The target is a thermonuclease family protein from Roseobacteraceae, possibly a single domain of a larger protein. The site is largely helical, with a hydrophobic patch bordered by charged side chains and loops.

Target sequence: MVDGDTLWLGRIKVRLNGIDAPERGQPRFAAATRALRDVTRGQVVTRRLNGEKSYDRYIGSCFVGSVDVAAFVIASGNALDCARYSGGRYRSLETQEARRYITQAPYC

The binder is a 116-residue nanobody with this starting sequence: EVQLQASGGGLVQAGGSLRLSCAASRSGYVPFVSGWYRQAPGKQRELVASIELLGGTNYPDSVKGRFAISRDNAENTVYLQMNSLKPEDTAVYYCNTRDFRKRQFWGQGTQVTVSS

Here is the predicted structure of the unmutated complex.
């Protein structure tokens, strides 16, 4: 587990597209990392990569069954929708707590 | 531990509307599926609406087009809008959530009575 929007799947690192999770040192970083670990731990995780790559990470979506793991992290109050890359897909899942305590990255 | 509180039931004339609410007690709780079930006297409990995390909904034919489920994550609440109510909709209505670990939580029932 890397952080709240990046995880290892076997030998590849996947950056979850369209989610803005706290960076190290920001409020809720540990909670967001824990949320992603909790939804994936002990589960079969499937991936849908979008063909983009950023340095050592593939960009895409990950699922446990039909559950979009980025949607889970956002709905748990631990990340924000990143509308520039999501098209607003996760905005309705944002909690009041996340909106209050997480500062959205400028590129979203 | 999550507790669900269902409310909004009551007596209404046929053709009328009610809106049920199901509030979850714990912030940060993320249900995989939320739903409403009903049970009339002498009948088995049946699903009347479900909603998935990203908004997918499902309804049996008996209520499709009349009932609408929705979710407000900011308020930790799931709603059931019931329109064009019929006497056959009379039942105790229960909300239910299922998390991704397949644990289920049930609210206490709220009585809906539709008079002719």
């Amino acid at each position: 587990m890397v952080d709240g929007d990046t995880l290892w799947l076997g030998r590849i690192k996947v950056r979850l597209n369209g989610i803005d999770a706290p960076e190290r040192g920001q409020p809720r970083f540990a909670a967001a990392t824990r949320a992603l670990r909790d939804v994936t731990r002990g589960q079969v995780v499937t991936r849908r990569l979008n063909g983009e790559k950023s340095y050592d990470r593939y960009i895409g979506s990950c699922f446990v069954g039909s559950v979009d793991v980025a949607a889970f992290v956002i709905a748990s109050g631990n990340a924000l929708d990143c509308a520039r890359y999501s098209g607003g897909r996760y905005r309705s899942l944002e909690t009041q707590e996340a909106r209050r305590y997480i500062t959205q990255a400028p590129y979203c | 531990e999550v507790q669900l509180q269902a409310s909004g039931g009551g007596l209404v004339q046929a053709g009328g509307s009610l809106r049920l609410s199901c509030a979850a007690s714990r912030s940060g709780y993320v249900p995989f599926v939320s739903g409403w079930y009903r049970q009339a006297p002498g009948k088995q409990r049946e699903l009347v609406a479900s909603i998935e995390l990203l908004g997918g909904t499902n309804y049996p034919d008996s209520v499709k087009g009349r009932f609408a489920i929705s979710r407000d994550n900011a308020e930790n609440t799931v709603y059931l809008q019931m329109n064009s109510l019929k006497p056959e909709d009379t039942a105790v209505y229960y909300c239910n959530t299922r998390d991704f670990r397949k644990r289920q939580f049930w609210g206490q029932g709220t009585q809906v009575t539709v008079s002719s």

Numbering runs sequentially along each chain and follows no antibody scheme. All structures and binding effects here are computed rather than measured, and they could be mistaken.

At the start, the binder's CDR1 places V30 against target F72, A75 and S76, and F32 against S66 and V67. In CDR2, L53 meets target A71 and F72, while L54 meets D68, A71 and Y90. In CDR3, F100 rests on target D38, V39 and F72, and R101 hydrogen-bonds to the backbone of D38 and R41. Framework A74 lies against target Q96.

Each mutant is built on and compared with the reference, meaning the best design so far. Mutations are always in the binder.

## Mutant 1: F100→W

F100→W is predicted to leave the binder on par with the reference, which stays unchanged. The larger ring keeps target V39 and F72, gives up D38 and reaches V64 and V67. There seems to be room for it, but exchanging one contact for others brings no evident gain.

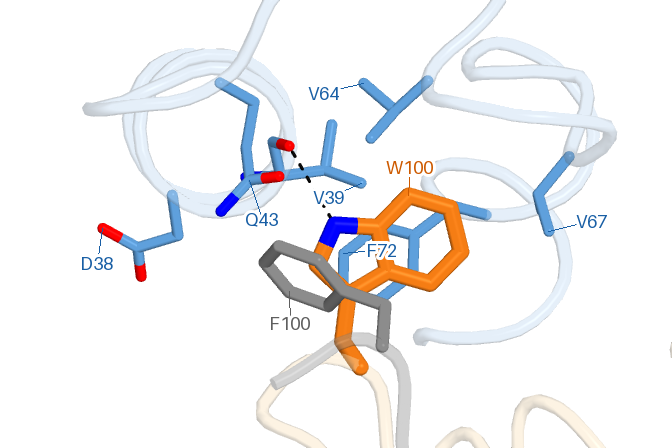
F100→W near target D38, V39, V64, V67 and F72, with the old side chain gray, the new one orange and target residues blue. Only one of the repeated predictions is pictured each time, with dashes for its possible hydrogen bonds; a bond that most other predictions lack is treated as absent in the text.

## Mutant 2: R101→L

The R101→L mutant has lower predicted affinity than the reference and is dropped. Arginine hydrogen-bonds to the target backbone at D38 and R41, despite sitting near R41's positive charge. Leucine removes that repulsion but has no side-chain donor. The mutant cannot be placed reliably, which suggests that the bonds outweigh the repulsion.

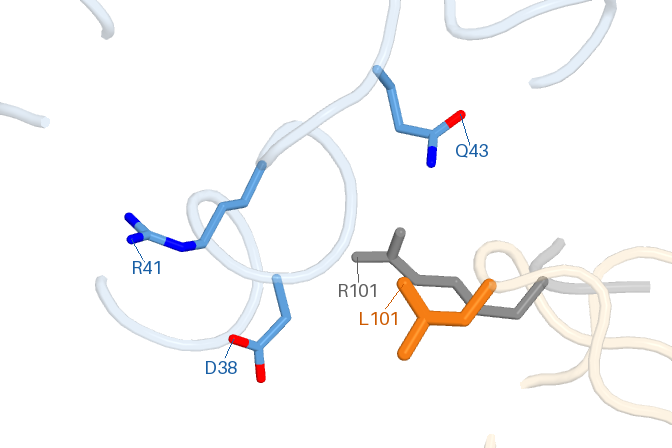
R101→L beside target D38, R41 and Q43.

## Mutant 3: S27→T + F100→Y + R101→P

With S27→T + F100→Y + R101→P, the complex is expected to be less stable, so the reference stands. S27 only grazes target E97, and tyrosine preserves a ring at 100. Proline, however, removes arginine's donors and constrains CDR3. That is a plausible cause, but no dependable binding geometry emerges and the mutations cannot be separated.

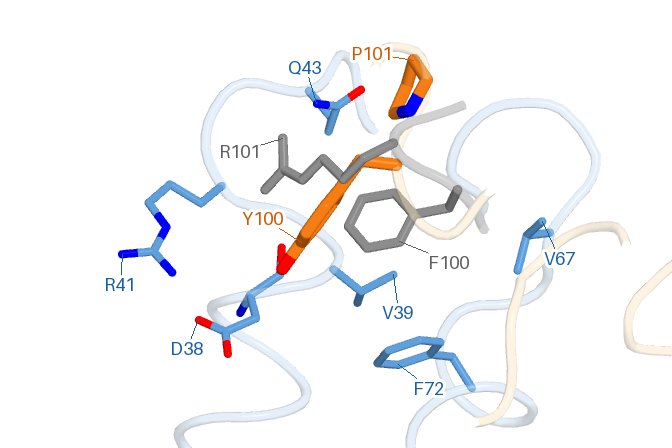
F100→Y and R101→P near target D38, V39, R41 and F72.

## Mutant 4: S27→K + F100→L + R101→L

S27→K + F100→L + R101→L makes the binder inferior to the reference in predicted binding, and is set aside. Lysine could in principle pair with target E97, but the model finds no convincing placement. R101→L is already unfavorable alone, so this says little about lysine at 27 or leucine at 100.

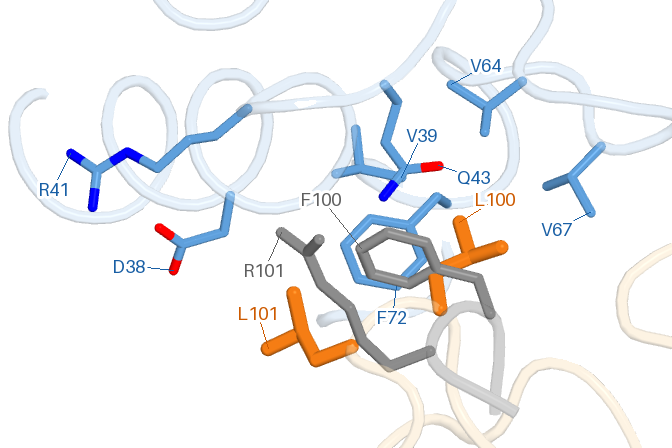
F100→L and R101→L near target D38, V39, R41 and F72.

## Mutant 5: S27→V + L53→P + R101→V

For S27→V + L53→P + R101→V, computed affinity is lower, and nothing carries forward. Valine cannot reproduce R101's hydrogen bonds, and proline shortens the side chain that covers target A71 and F72 while restricting CDR2. Either could matter, but the mutant's position is too uncertain to tell.

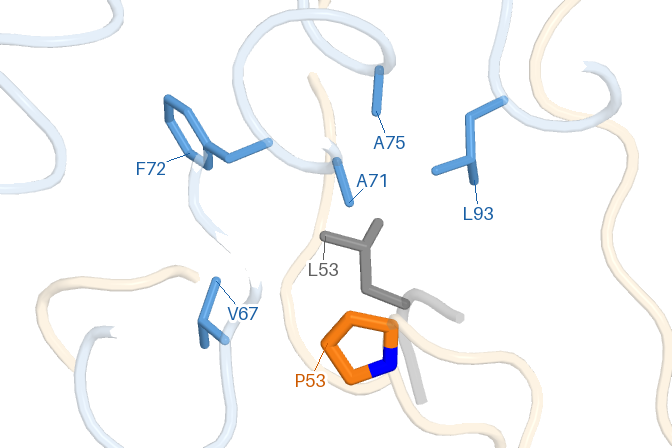
L53→P near target A71, F72 and A75, with the mutant laid onto the earlier design's pose.

## Mutant 6: F100→H

If the binder acquires F100→H, the complex is predicted to be more stable, and this becomes the reference. Histidine stays against target D38 and V39 and adds hydrogen bonds to both the side chain and backbone of D38. A ring with polar nitrogens probably suits this boundary between acidic and hydrophobic surface better than phenylalanine does. Elsewhere, binder L54 shifts from target Y90 to L93.

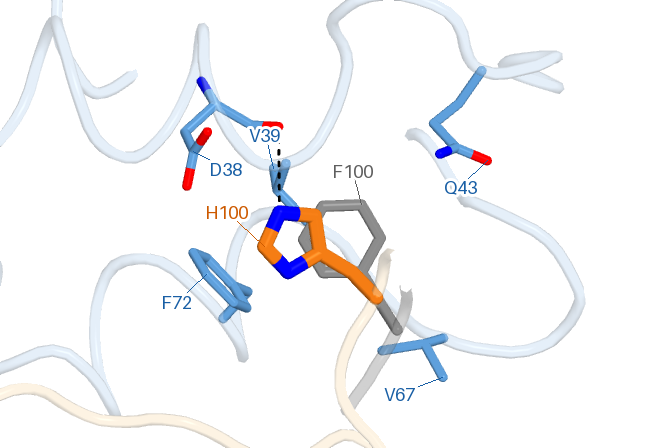
F100→H among target D38, V39, V67 and F72.

## Mutant 7: G28→M + L53→V + R101→Y

In modelled binding, G28→M + L53→V + R101→Y leaves the binder far inferior to the reference, and is discarded. In the reference, R101 forms a salt bridge with target D38 as well as its backbone bonds, and tyrosine lacks the charge for this. Valine shortens L53's reach toward target V67, A71 and F72, while methionine adds bulk where G28 brushes S76. With no trustworthy pose, the individual costs are unknown.

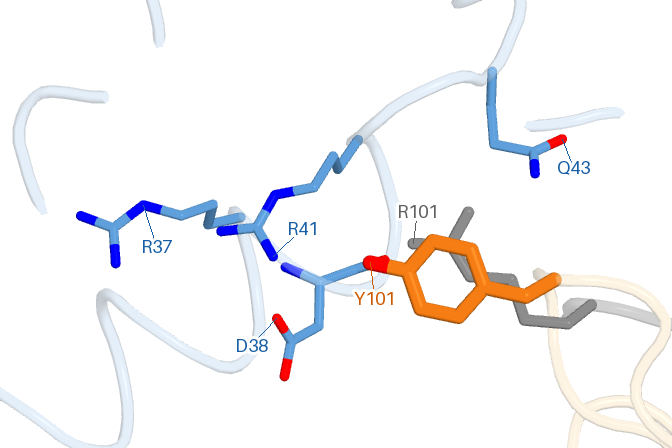
R101→Y beside target R37, D38, R41 and Q43.

## Mutant 8: S34→A + L54→E + G56→D

The S34→A + L54→E + G56→D mutant has higher predicted affinity and becomes the reference, carrying all three mutations. Leucine at 54 lies against target A71 and L93. Glutamate keeps A71 and forms a salt bridge with R89, although it also comes near the like-charged D68. Positions 34 and 56 make no lasting target contact before or after. The salt bridge is the most visible explanation, but indirect effects of the other mutations remain possible.

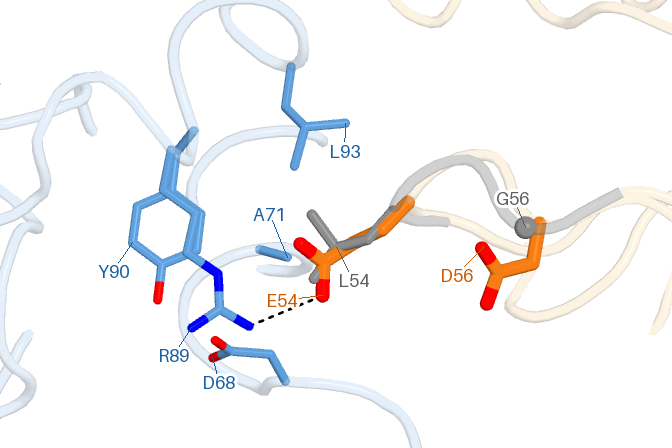
L54→E and G56→D near target D68, A71, R89 and L93.

## Mutant 9: F32→I

Given F32→I, the complex is expected to be more stable, and the mutation joins the reference. Phenylalanine now touches target V39, V64, V67 and F72, whereas isoleucine keeps only V67 and F72. Binder N73 gains contact with target L93, L53 loses F72, and a backbone hydrogen bond between H100 and target Q43 disappears. The smaller side chain may let the binder settle better, but the contacts alone do not explain the gain.

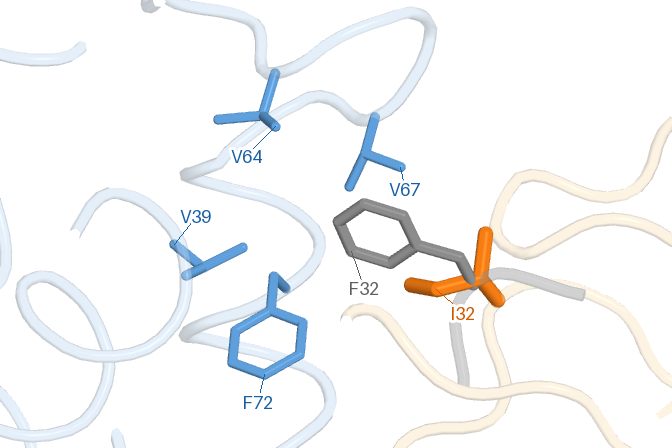
F32→I against target V39, V64, V67 and F72.

## Mutant 10: S27→Y

S27→Y puts the binder level with the reference in predicted binding and is not retained. Like serine, tyrosine only skims target E97. The position appears peripheral enough to accept a large ring without making use of it.

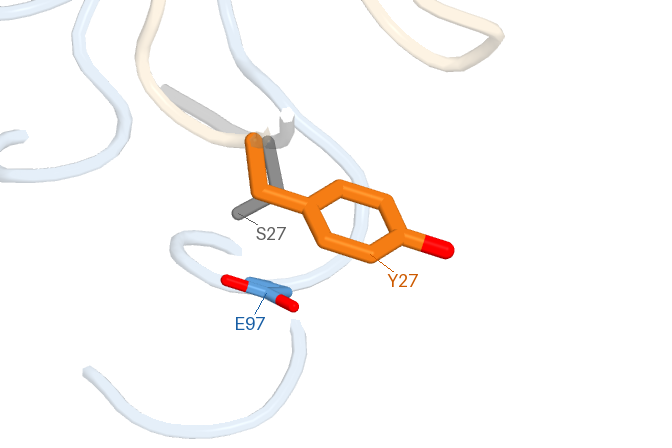
S27→Y beside target E97.

## Mutant 11: V30→I

With V30→I, computed affinity is much lower, and valine stays. Both side chains meet target F72, A75 and S76, but the mutant loses the contact between binder N73 and target L93. The extra carbon may overfill a snug spot and nudge the binder away, although so small a change in contacts does not fully account for the drop.

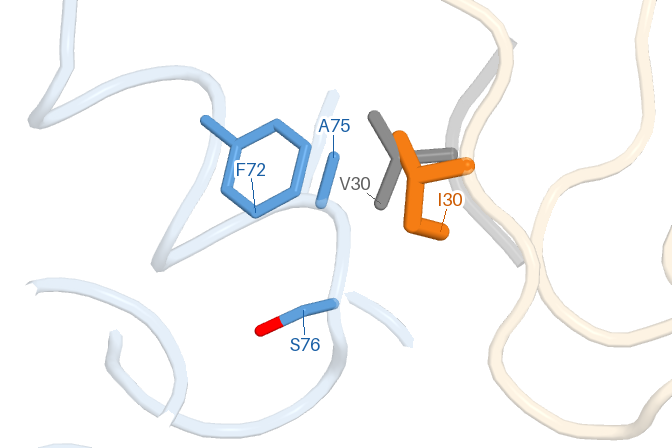
V30→I against target F72, A75 and S76.

## Mutant 12: S27→R + V30→I + R101→W

Should the binder take on S27→R + V30→I + R101→W, the complex is predicted to be far less stable, so the reference holds. No reliable arrangement is found. V30→I is costly alone, and tryptophan cannot preserve R101's salt bridge with target D38. Any attraction between the new R27 and target E97 is not enough to compensate.

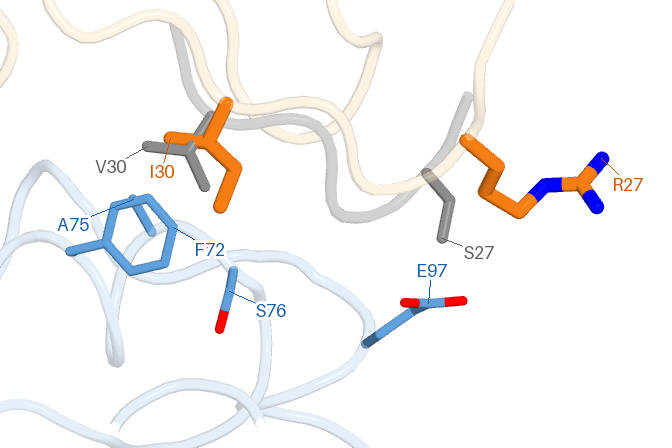
V30→I and S27→R near target F72, A75, S76 and E97.

## Mutant 13: S27→N + V30→M + H100→R

S27→N + V30→M + H100→R is expected to make the binder much inferior to the reference, and is not kept. Methionine lengthens the side chain facing target F72, A75 and S76. Arginine could pair with D38, but it replaces the compact ring lying on V39 and F72. Both are plausible liabilities, though the modelled placement is too doubtful to confirm either.

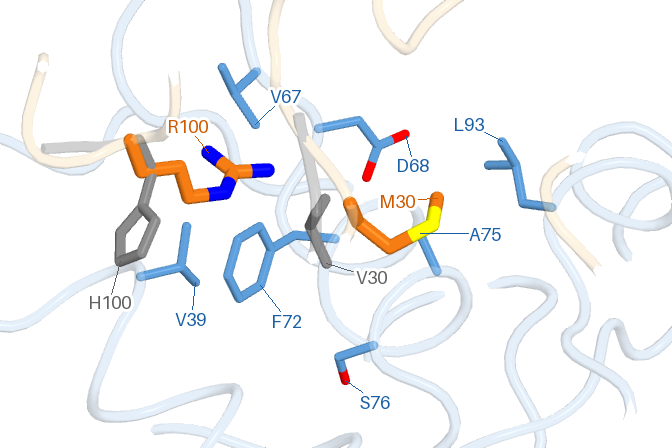
H100→R and V30→M near target V39, F72, A75 and S76, with the mutant laid onto the earlier design's pose.

## Mutant 14: H100→N

The H100→N mutant shows far lower predicted affinity, and histidine remains. In the reference, histidine hydrogen-bonds to target D38 and rests against D38, V39 and F72. Asparagine retains only F72, and the binder shifts on the target. Since an amide can also donate hydrogen bonds, polarity alone seems insufficient, and the ring probably supplies the necessary reach and packing.

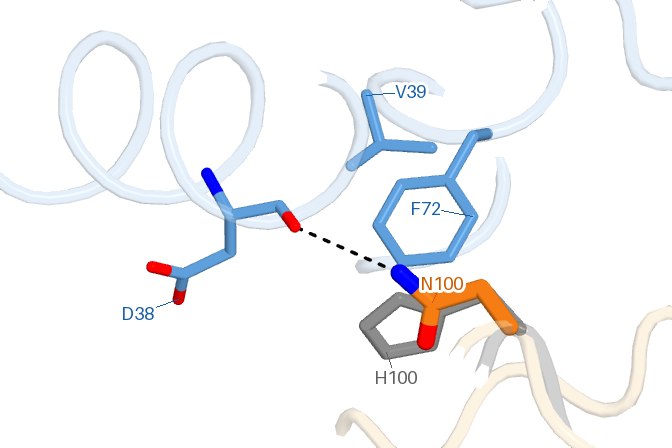
H100→N near target D38, V39 and F72.

## Mutant 15: E54→Y

Once E54→Y is introduced, the modelled complex is much less stable, so glutamate stays. Tyrosine keeps target A71, lies against D68 and replaces the repulsion there with a hydrogen bond, but it loses the salt bridge to R89. The charge pair is probably worth more than these gains, though the ring's bulk may also be a cost.

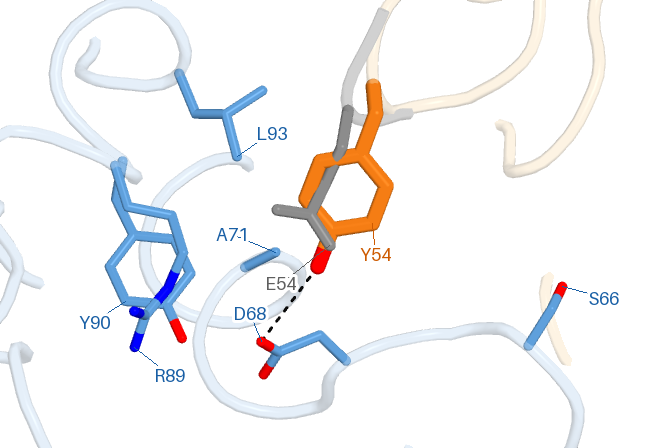
E54→Y among target D68, A71, R89 and Y90.

## Mutant 16: G28→T + E54→V + H100→W

For predicted binding, G28→T + E54→V + H100→W leaves the binder well below the reference, and is rejected. T28 loses glycine's faint contact with target S76. V54 hardly reaches D68, A71 or R89 and forms no salt bridge. W100 covers D38, V39 and F72 without histidine's hydrogen bond, and binder R101 loses its bonds to the target backbone.

Binder L53 regains target F72, and A74 adds a backbone hydrogen bond with Q96. These gains apparently cannot offset the polar losses, which no single mutation can be blamed for.

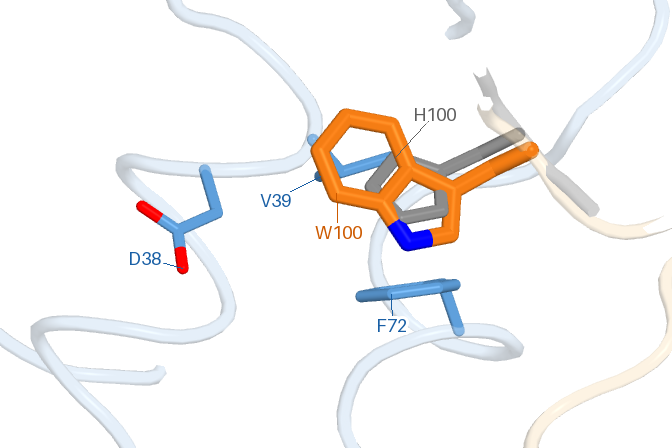
H100→W against target D38, V39 and F72.

## Mutant 17: V30→A + L53→M + R101→T

Computed affinity for V30→A + L53→M + R101→T is far lower, and the reference is unchanged. Alanine offers less surface to target F72, A75 and S76, methionine puts a more flexible chain by A71, and threonine is short and uncharged where arginine pairs with D38. The binding mode is unresolved, so this does not show whether alanine or methionine would be tolerated alone.

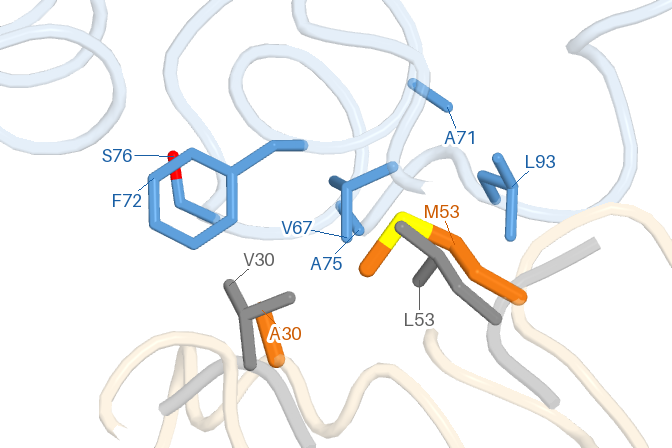
L53→M and V30→A near target A71, F72, A75 and S76.

## The resulting design

The best design overall is mutant 9, which carries F32→I + S34→A + L54→E + G56→D + F100→H. It is predicted to bind far better than the starting nanobody, with moderate confidence in the modelled interface.

Final sequence: EVQLQASGGGLVQAGGSLRLSCAASRSGYVPIVAGWYRQAPGKQRELVASIELEGDTNYPDSVKGRFAISRDNAENTVYLQMNSLKPEDTAVYYCNTRDHRKRQFWGQGTQVTVSS

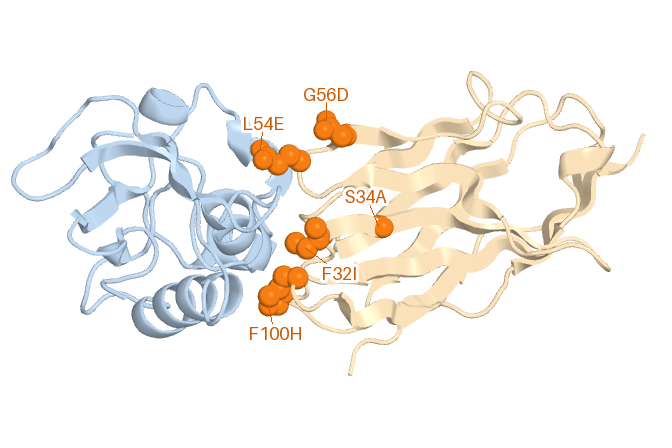
The whole final complex, with the target pale blue, the binder pale orange and side chains that differ from the start as orange spheres.

## What this target wants

The predictions favor compact hydrophobic side chains around target F72, flanked by polar anchors. Binder V30 fits against F72, A75 and S76, and I32 is preferred to phenylalanine against V67 and F72. Binder L53 covers target A71, while framework N73 and A74 meet L93 and Q96, although none of these three is varied alone.

On one flank, the models favor a ring that can hydrogen-bond to target D38, as H100 does, next to an arginine at 101 that pairs with D38 and bonds to the backbone of D38 and R41. On the other, they favor glutamate at 54 facing target R89, even with D68 nearby. Binder A34 and D56 arrive with that glutamate, and their own value is unknown.

The predictions argue against enlarging V30, shrinking H100 to an amide, exchanging E54 for a neutral residue or replacing R101, which fares worse in every mutant that changes it. Extra aromatic bulk at 27 or 100 brings no predicted benefit.